# Fitting an antibody to an acidic site on a tetratricopeptide repeat protein

A surface rich in carboxylates is well served by water, and a binder that covers it must compensate for the water it displaces. The site considered here, on a tetratricopeptide repeat protein from Pseudomonadota, mixes such acidic side chains with nonpolar groups and loop backbone.

The target sequence, possibly one domain of the protein, is: MASPHDLKRGVGLALEGDWDGAHAIAQQNESDPLFCWLHACLHKIEGDHGNSRYWYAKAGRRFEDFTKAEDELGAILASLT

The starting antibody Fv is: VH: QVQLQESGPGLVKPSETLSLTCTVSGFSISDYNWHWVRQAPGKGLEWLGVISGSGETKYNTPFTSRLTISVDTSKNQFSLKLSSVTAADTAVYYCARSFRVGFDHWGQGTLVTVSS VL: EIVLTQSPDFQSVTPKEKVTITCRASQSFINSLHWYQQKPDQSPKLLIKHANELESGIPSRFSGSGSGTDFTLTINSLEAEDAATYYCQQIKLFRATFGQGTKLEIK

Folding the sequences together gives this model.
Amino acid sequence: MASPHDLKRGVGLALEGDWDGAHAIAQQNESDPLFCWLHACLHKIEGDHGNSRYWYAKAGRRFEDFTKAEDELGAILASLT
Amino acid sequence: QVQLQESGPGLVKPSETLSLTCTVSGFSISDYNWHWVRQAPGKGLEWLGVISGSGETKYNTPFTSRLTISVDTSKNQFSLKLSSVTAADTAVYYCARSFRVGFDHWGQGTLVTVSS
Amino acid sequence: EIVLTQSPDFQSVTPKEKVTITCRASQSFINSLHWYQQKPDQSPKLLIKHANELESGIPSRFSGSGSGTDFTLTINSLEAEDAATYYCQQIKLFRATFGQGTKLEIK
């Protein structure tokens, strides 16, 4: 089962533009709300809004709360401390 | 089978607005990220900006006051407007797609000359 | 703010030689370094993604390596058709930066 360290690395990969690497990490835990939040953000970044909204629902968060991906990824990082 | 095609005027007068459109075929424009890159004659590649599938834009710092990138999902097109042009804006302009990784598809490019 | 510096700016090369082009980043990053080939009067073409992953359809004589701040593109038996300008690129959450380019010409 993926750890908080893995999630931090996943957010780092997303910030670096390595979508596939970040997505692989997000898939490691499809029930943890923070992993679901990263998962939702990744699908929003790629433009798959249907899939993105599915993962926001599992994360208990809303698609509309952030308009800039960098700000949202930063918020995920902040929640890990 | 993905094809990107730049279109727009090849000649623009100084102080006016350069306006280009990239028409995308083979994919829904909302599923990818779309970039403008230019190359002045004999020079290297210069990234101008991006619009994401969700509508987020980012612009290269020197262009933030002059550049607007927009998308028209009904026409499967994205566009560039660069205001207040000078001769330094003469270049070949490329549209490009990024899909999770680098820029994997490019248009053929269109030369825009800024001249009186 | 990231600066990519390529070396050399220009190199005159002989067919069948091994050619190495370097890209140095002003800051360390994980793996978001890509390489492009641009032949005269053509659009750039993606060669290598994520420092070392060969793009589909690219000949195996091309390879990439490196980590941190130092990256290389290698052509292991240059062919005449490889005469082109090569660019490294870093992408960070949509933003892209290109190196200044390295031009290879055939002797």

The prefixes H: and L: mark the binder's heavy and light chains, and unprefixed residues belong to the target. Numbering runs sequentially along each chain. All structures and binding outcomes here are predictions from modeled complexes, not measurements. Each mutant is made from, and compared with, the baseline, meaning the best design so far.

## 1. H:Glu56→Asn

In CDR-H2, H:Glu56 rests against Lys68 and hydrogen-bonds to the backbone of Ala69. Against the target, the asparagine form is predicted to perform worse than the baseline and is dropped. No reliable pose emerges, so the cause is uncertain, though the shorter side chain may fail to reach Ala69.

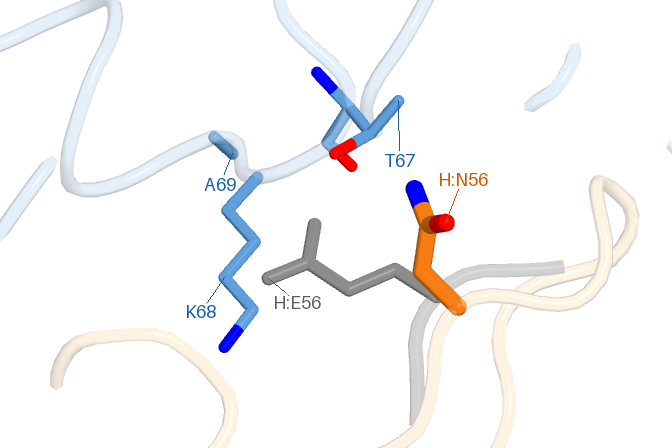
H:Glu56→Asn is overlaid on the baseline pose, with the old side chain gray, the new one orange, and target Thr67, Lys68 and Ala69 blue. These views use one predicted model apiece and draw its polar contacts as dashes; the text follows the consensus of the predictions, so the two can differ.

## 2. L:Ile91→Asn

L:Ile91, in CDR-L3, makes no persistent target contact. Scored against the baseline, the variant has weaker predicted binding and is set aside. It cannot be placed confidently on the target. The isoleucine may support the binder's own loop structure.

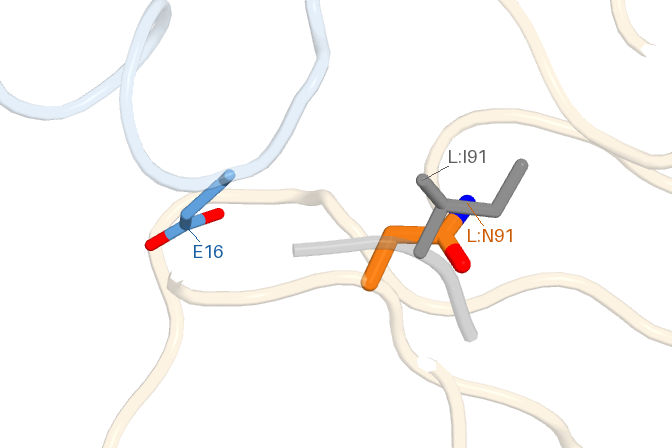
L:Ile91→Asn is shown with target Glu16.

## 3. L:Phe29→Asn

L:Phe29, in CDR-L1, also lacks a steady partner on the target. As a result of the substitution, predicted affinity increases, and this mutant becomes the baseline.

The asparagine makes no lasting contact either. Elsewhere, H:Ser54 gains a hydrogen bond to the Thr67 backbone, H:Glu56 approaches the like-charged Glu70, and L:Leu93 leaves Leu15. The benefit is probably indirect, and these mixed changes do not clearly explain it.

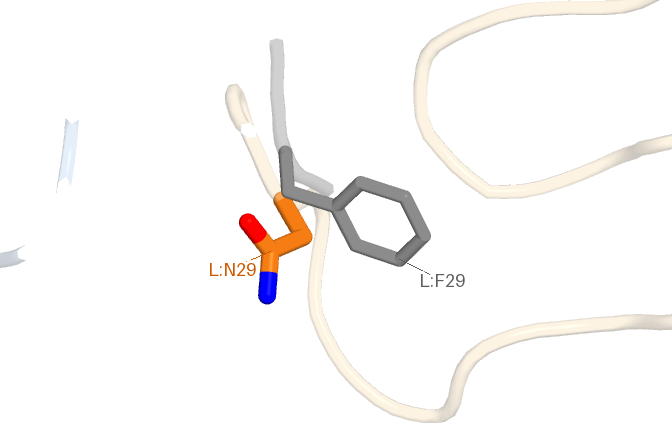
L:Phe29→Asn is shown in superposition, with no target residue near enough to draw.

## 4. H:Val101→Met/L:Ile30→Ser

H:Val101, in CDR-H3, only grazes Glu46, while L:Ile30, in CDR-L1, lies against Asp18. The doubly substituted form is predicted to outperform the baseline, and both changes are carried forward.

H:Met101 packs against Trp19 and Glu46 and forms a backbone-to-backbone hydrogen bond with Glu46. L:Ser30 just brushes Asp18 and Asp20. Nearby packing also shifts, with L:Leu93 regaining Leu15. Methionine's reach may fill space that valine leaves open, and serine may better suit acidic neighbors, but their contributions cannot be separated.

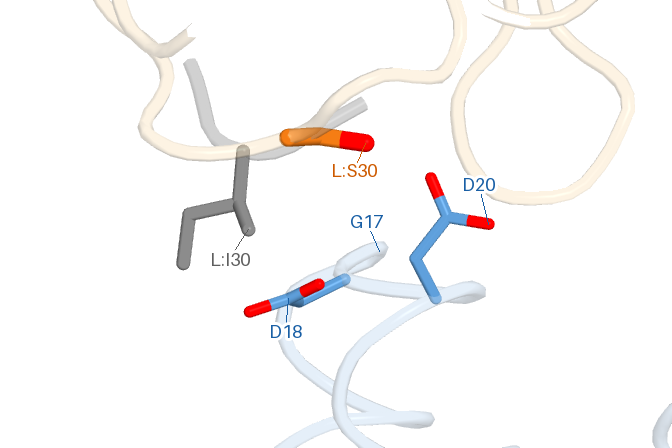
L:Ile30→Ser is shown with target Gly17, Asp18 and Asp20.

## 5. H:Ser98→Asn/L:Leu93→Phe

H:Ser98, in CDR-H3, lightly touches Glu46 and Gly47, and L:Leu93, in CDR-L3, contacts Leu15, Gly17 and Glu70. The variant's predicted binding is judged about equivalent to that of the baseline, which stays unchanged.

H:Asn98 remains marginal, while L:Phe93 settles against Ile45, Ala69, Glu70 and Leu73. The ring may simply trade one set of contacts for another.

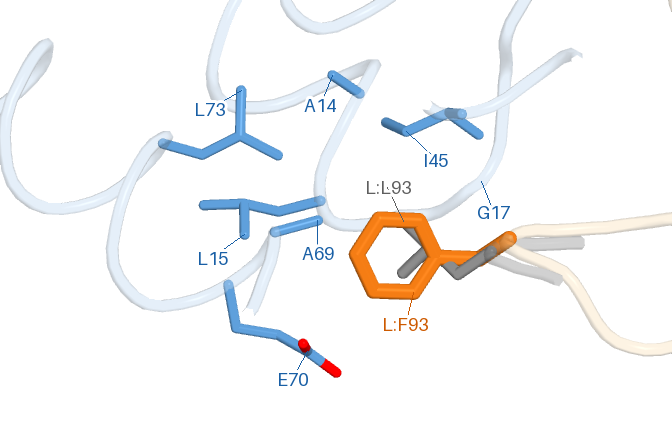
L:Leu93→Phe is shown among target residues including Leu15, Ile45, Ala69, Glu70 and Leu73.

## 6. H:Arg100→Lys/L:Phe94→Leu

H:Arg100, in CDR-H3, lies against Glu46 and Asp48, sharing a backbone hydrogen bond with the first and a salt bridge with the second. L:Phe94, in CDR-L3, touches Ile45 and Ala69. With these substitutions, computed affinity increases, and the pair joins the baseline.

H:Lys100 keeps the packing and backbone bond but not the salt bridge, and L:Leu94 retains only Ile45. The H:Tyr32 backbone gains a hydrogen bond to His49. Smaller side chains may let the binder seat better, although neither substitution can be credited alone.

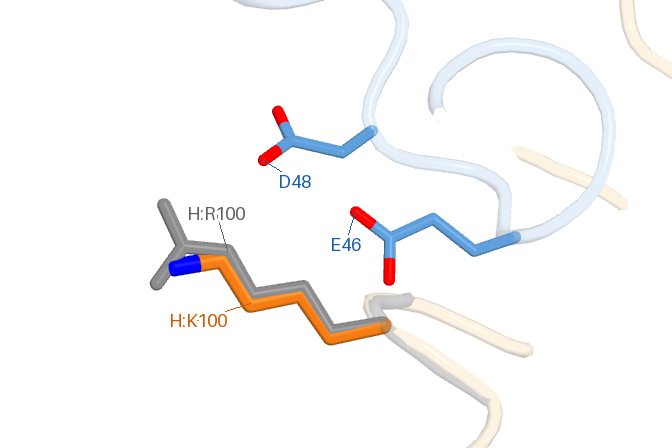
H:Arg100→Lys is shown with target Glu46 and Asp48.

## 7. H:Asp31→Leu/L:Asn31→Thr

H:Asp31, in CDR-H1, bonds to His49 through its backbone, and L:Asn31, in CDR-L1, scarcely reaches Asp20. Against the target, this form is expected to perform on a par with the baseline and is not adopted.

H:Leu31 preserves the His49 bond, as is plausible for a main-chain interaction. L:Thr31 adds a hydrogen bond to Asp20, which may only repay the cost of displacing water.

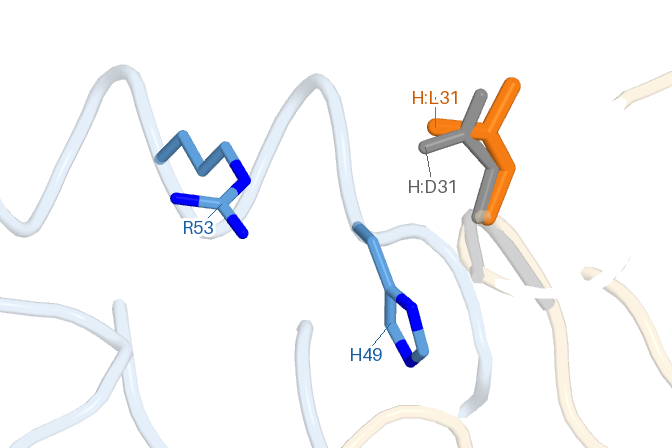
H:Asp31→Leu is shown with target His49 and Arg53.

## 8. H:Glu56→Ser/L:Leu93→Phe

H:Glu56 lies along Thr67 and Lys68, near Glu70, and bonds to the Ala69 backbone. L:Leu93 touches Leu15 and Glu70. Compared with the baseline, the variant is predicted to bind far worse and is discarded.

There is no trustworthy pose to inspect. Mutants 1 and 5 suggest that losing the glutamate is the likelier cause, without proving it.

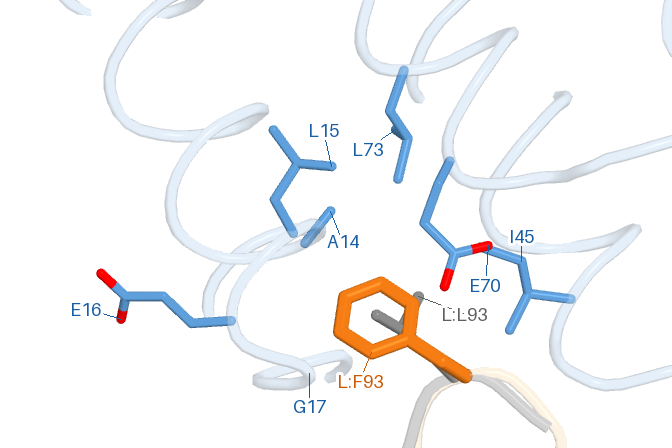
L:Leu93→Phe is overlaid on the baseline pose near target Leu15, Ile45, Glu70 and Leu73.

## 9. H:Lys58→Phe

H:Lys58, in CDR-H2, forms a salt bridge with Glu70. As a result of the substitution, predicted affinity falls sharply, so lysine stays.

The phenylalanine finds no stable target contact, and L:His50, in CDR-L2, loses its hydrogen bond to Asp20. New packing between H:Ser54 and Thr67 evidently does not compensate. The charge pair with Glu70 appears to be an important anchor.

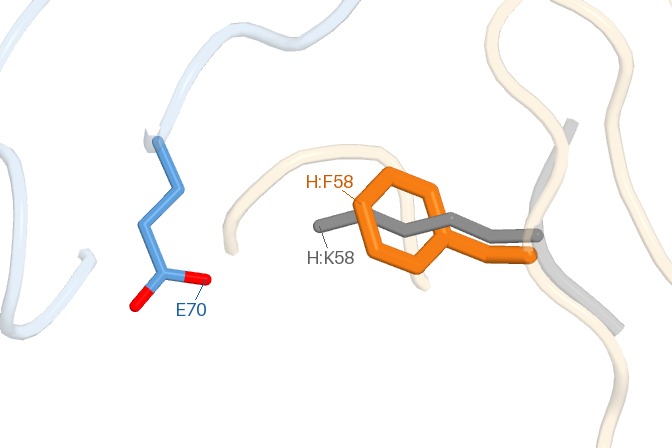
H:Lys58→Phe is shown with target Glu70.

## 10. H:Tyr32→Phe/L:Leu94→Ile

H:Tyr32, in CDR-H1, bonds through its backbone to His49, and L:Leu94 rests on Ile45. In the model, this form binds less well than the baseline, and neither change is kept.

H:Phe32 loses the bond and merely skims Gly47 and His49. L:Ile94 still meets Ile45, but neighboring L:Leu93 loses Leu15. Either the missing hydroxyl or the altered branching could shift a loop.

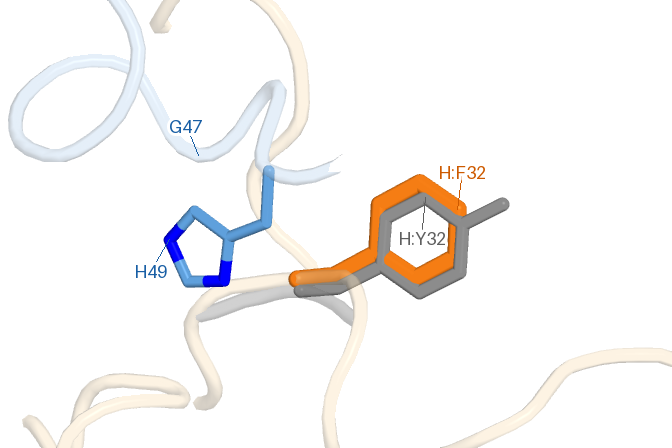
H:Tyr32→Phe is shown with target Gly47 and His49.

## 11. H:Phe99→Val

H:Phe99, in CDR-H3, packs against Asp48. The variant's predicted binding is judged far worse than that of the baseline, which stands.

Valine makes only glancing contact with Glu46 and Gly47. H:Asn33 also loses its bond to His49, H:Lys100 its packing with Asp48, and H:Met101 its backbone bond to Glu46. The ring probably helps position these neighbors.

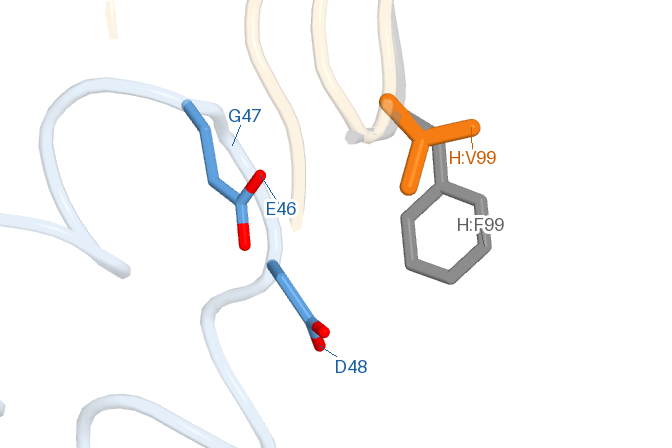
H:Phe99→Val is shown with target Glu46, Gly47 and Asp48.

## 12. H:Glu56→Asn/L:Leu94→Phe

H:Glu56 spans Thr67 to Ala69, and L:Leu94, here returned to its starting identity, contacts Ile45. With both substitutions, computed affinity decreases greatly, and the pair is rejected.

H:Asn56 touches Thr67 and bonds to its backbone but gives up Lys68 and Ala69, while L:Phe94 keeps Ile45. H:Ser54 loses its Thr67 bond, and H:Asp31 and H:Tyr32 lose theirs to His49. This fits a need for glutamate's reach, although the bulkier L:Phe94 may contribute.

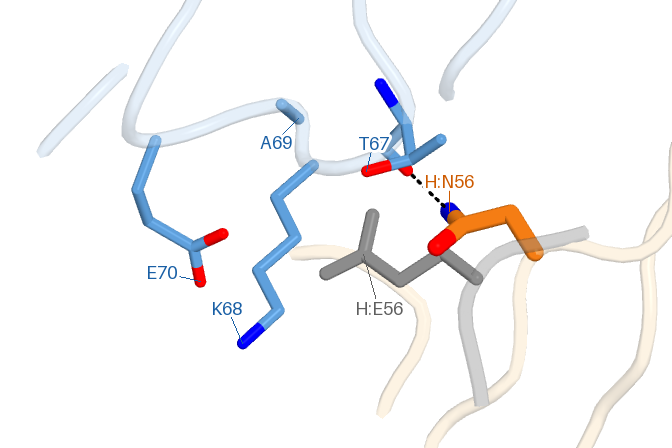
H:Glu56→Asn is shown with target Thr67, Lys68, Ala69 and Glu70.

## 13. L:Leu93→Tyr

L:Leu93 sits against Leu15 and Glu70. Against the target, the tyrosine form is predicted to perform far worse than the baseline, so leucine remains.

Tyrosine leaves Leu15, contacts Ile45, Ala69 and Glu70, and bonds to the Glu70 backbone. Hydrogen bonds from H:Tyr32 to His49 and from L:Ser30 to Asp18 disappear. Since phenylalanine is tolerated in mutant 5, accommodating the hydroxyl may be the difficulty, although that comparison involves another baseline and a second substitution.

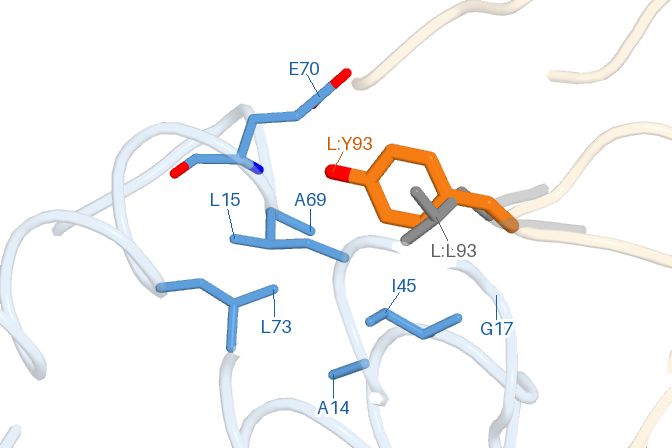
L:Leu93→Tyr is shown among target residues including Leu15, Ile45, Ala69 and Glu70.

## 14. H:Ser30→Gln/H:Ser54→Met

H:Ser30, in CDR-H1, bonds through its main chain to His49, and H:Ser54, in CDR-H2, bonds to the Thr67 backbone. Scored against the baseline, the variant shows poorer predicted binding, and both serines are retained.

H:Gln30 keeps its bond, whereas H:Met54 exchanges the Thr67 bond for packing against Phe63 and Glu64. H:Asp31 and H:Tyr32 lose their bonds to His49. The added packing seems insufficient to replace these polar contacts, though either substitution could be responsible.

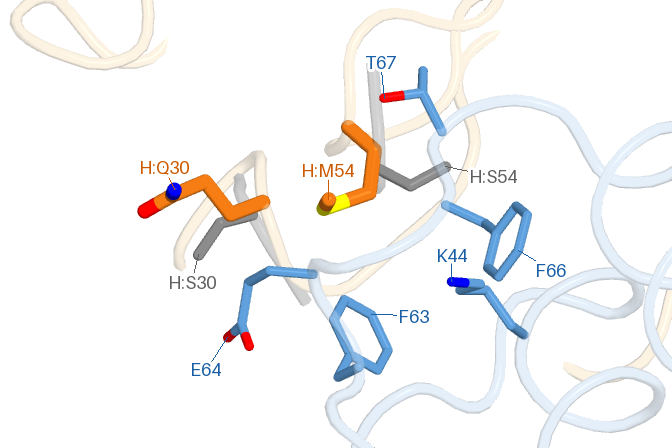
H:Ser30→Gln/H:Ser54→Met is shown with target Lys44, Phe63, Glu64, Phe66 and Thr67.

## 15. H:Phe99→Ser

Here H:Phe99, which lies against Asp48, gives way to a small polar residue. As a result, predicted affinity decreases, and the baseline is unchanged.

Serine makes a backbone-to-backbone hydrogen bond with Asp48, but H:Lys100 loses both its bond and its packing with Glu46. As with valine, removing the ring seems to unsettle the loop, with the new bond perhaps softening the loss.

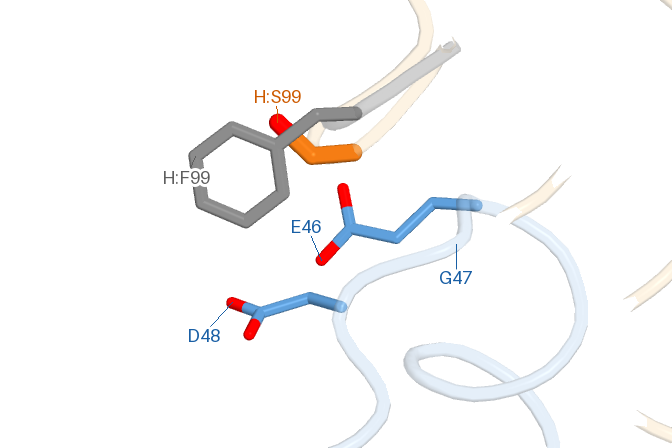
H:Phe99→Ser is shown with target Glu46, Gly47 and Asp48.

## 16. H:Asn33→Val/L:Lys92→Gln

H:Asn33, in CDR-H1, rests on Gly47 and hydrogen-bonds to His49 and the Ile45 backbone. L:Lys92, in CDR-L3, touches Gly17 and bonds to the Glu16 backbone. This form is predicted to perform far worse than the baseline and is not kept.

L:Gln92 reproduces the lysine's contacts, but H:Val33 only brushes Gly47 and His49. Light-chain bonds to Asp18 and Asp20 vanish, as does the packing of H:Lys100 with Asp48. Losing the asparagine's amide is a plausible cause, but removing a positive charge near acidic residues may matter too.

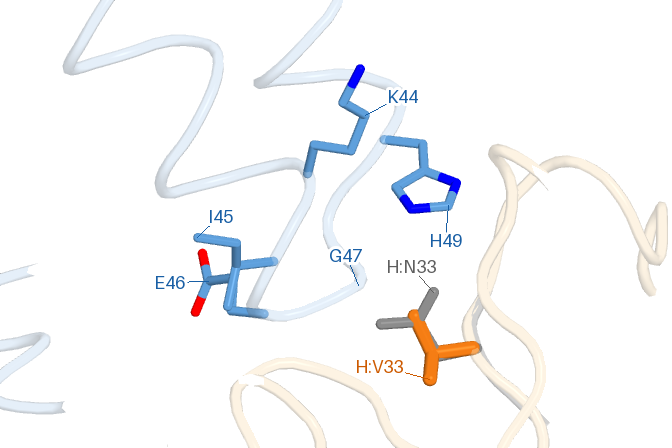
H:Asn33→Val is shown with target residues including Ile45, Gly47 and His49.

## The resulting design

The best design overall is mutant 6: VH: QVQLQESGPGLVKPSETLSLTCTVSGFSISDYNWHWVRQAPGKGLEWLGVISGSGETKYNTPFTSRLTISVDTSKNQFSLKLSSVTAADTAVYYCARSFKMGFDHWGQGTLVTVSS VL: EIVLTQSPDFQSVTPKEKVTITCRASQSNSNSLHWYQQKPDQSPKLLIKHANELESGIPSRFSGSGSGTDFTLTINSLEAEDAATYYCQQIKLLRATFGQGTKLEIK

It carries H:Arg100→Lys/H:Val101→Met/L:Phe29→Asn/L:Ile30→Ser/L:Phe94→Leu. Its predicted binding is far better than that of the starting Fv, and its interface is modeled with moderate confidence.

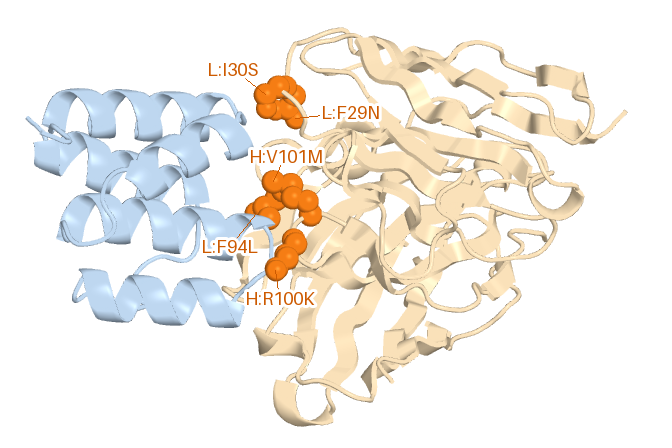
The whole final complex shows the target in pale blue and the binder in pale orange, with side chains that differ from the start as orange spheres.

## What the target asks of a binder

The predictions favor a binder that hydrogen-bonds to the target's loops. Along Ile45 to His49, they favor an amide at H:Asn33, an aromatic ring at H:Phe99, and long, flexible side chains at H:Lys100 and H:Met101, with the CDR-H1 backbone meeting His49. Along Thr67 to Glu70, they favor a small hydroxyl residue at H:Ser54, the reach of H:Glu56 and a positive charge at H:Lys58.

In the light chain, the preferred design places leucines L:Leu93 and L:Leu94 against Leu15 and Ile45, and polar L:Lys92, L:Ser30 and L:His50 along Glu16 to Asp20. L:Asn29 and L:Ile91 are favored despite making no steady target contact. Preferences drawn from paired substitutions remain tentative, and L:His50 is never varied.

The predictions argue against shortening H:Glu56, removing the charge of H:Lys58 or the ring of H:Phe99, and replacing L:Leu93 with tyrosine. They give little reward for a new local contact when it comes at the expense of hydrogen bonds elsewhere in the interface.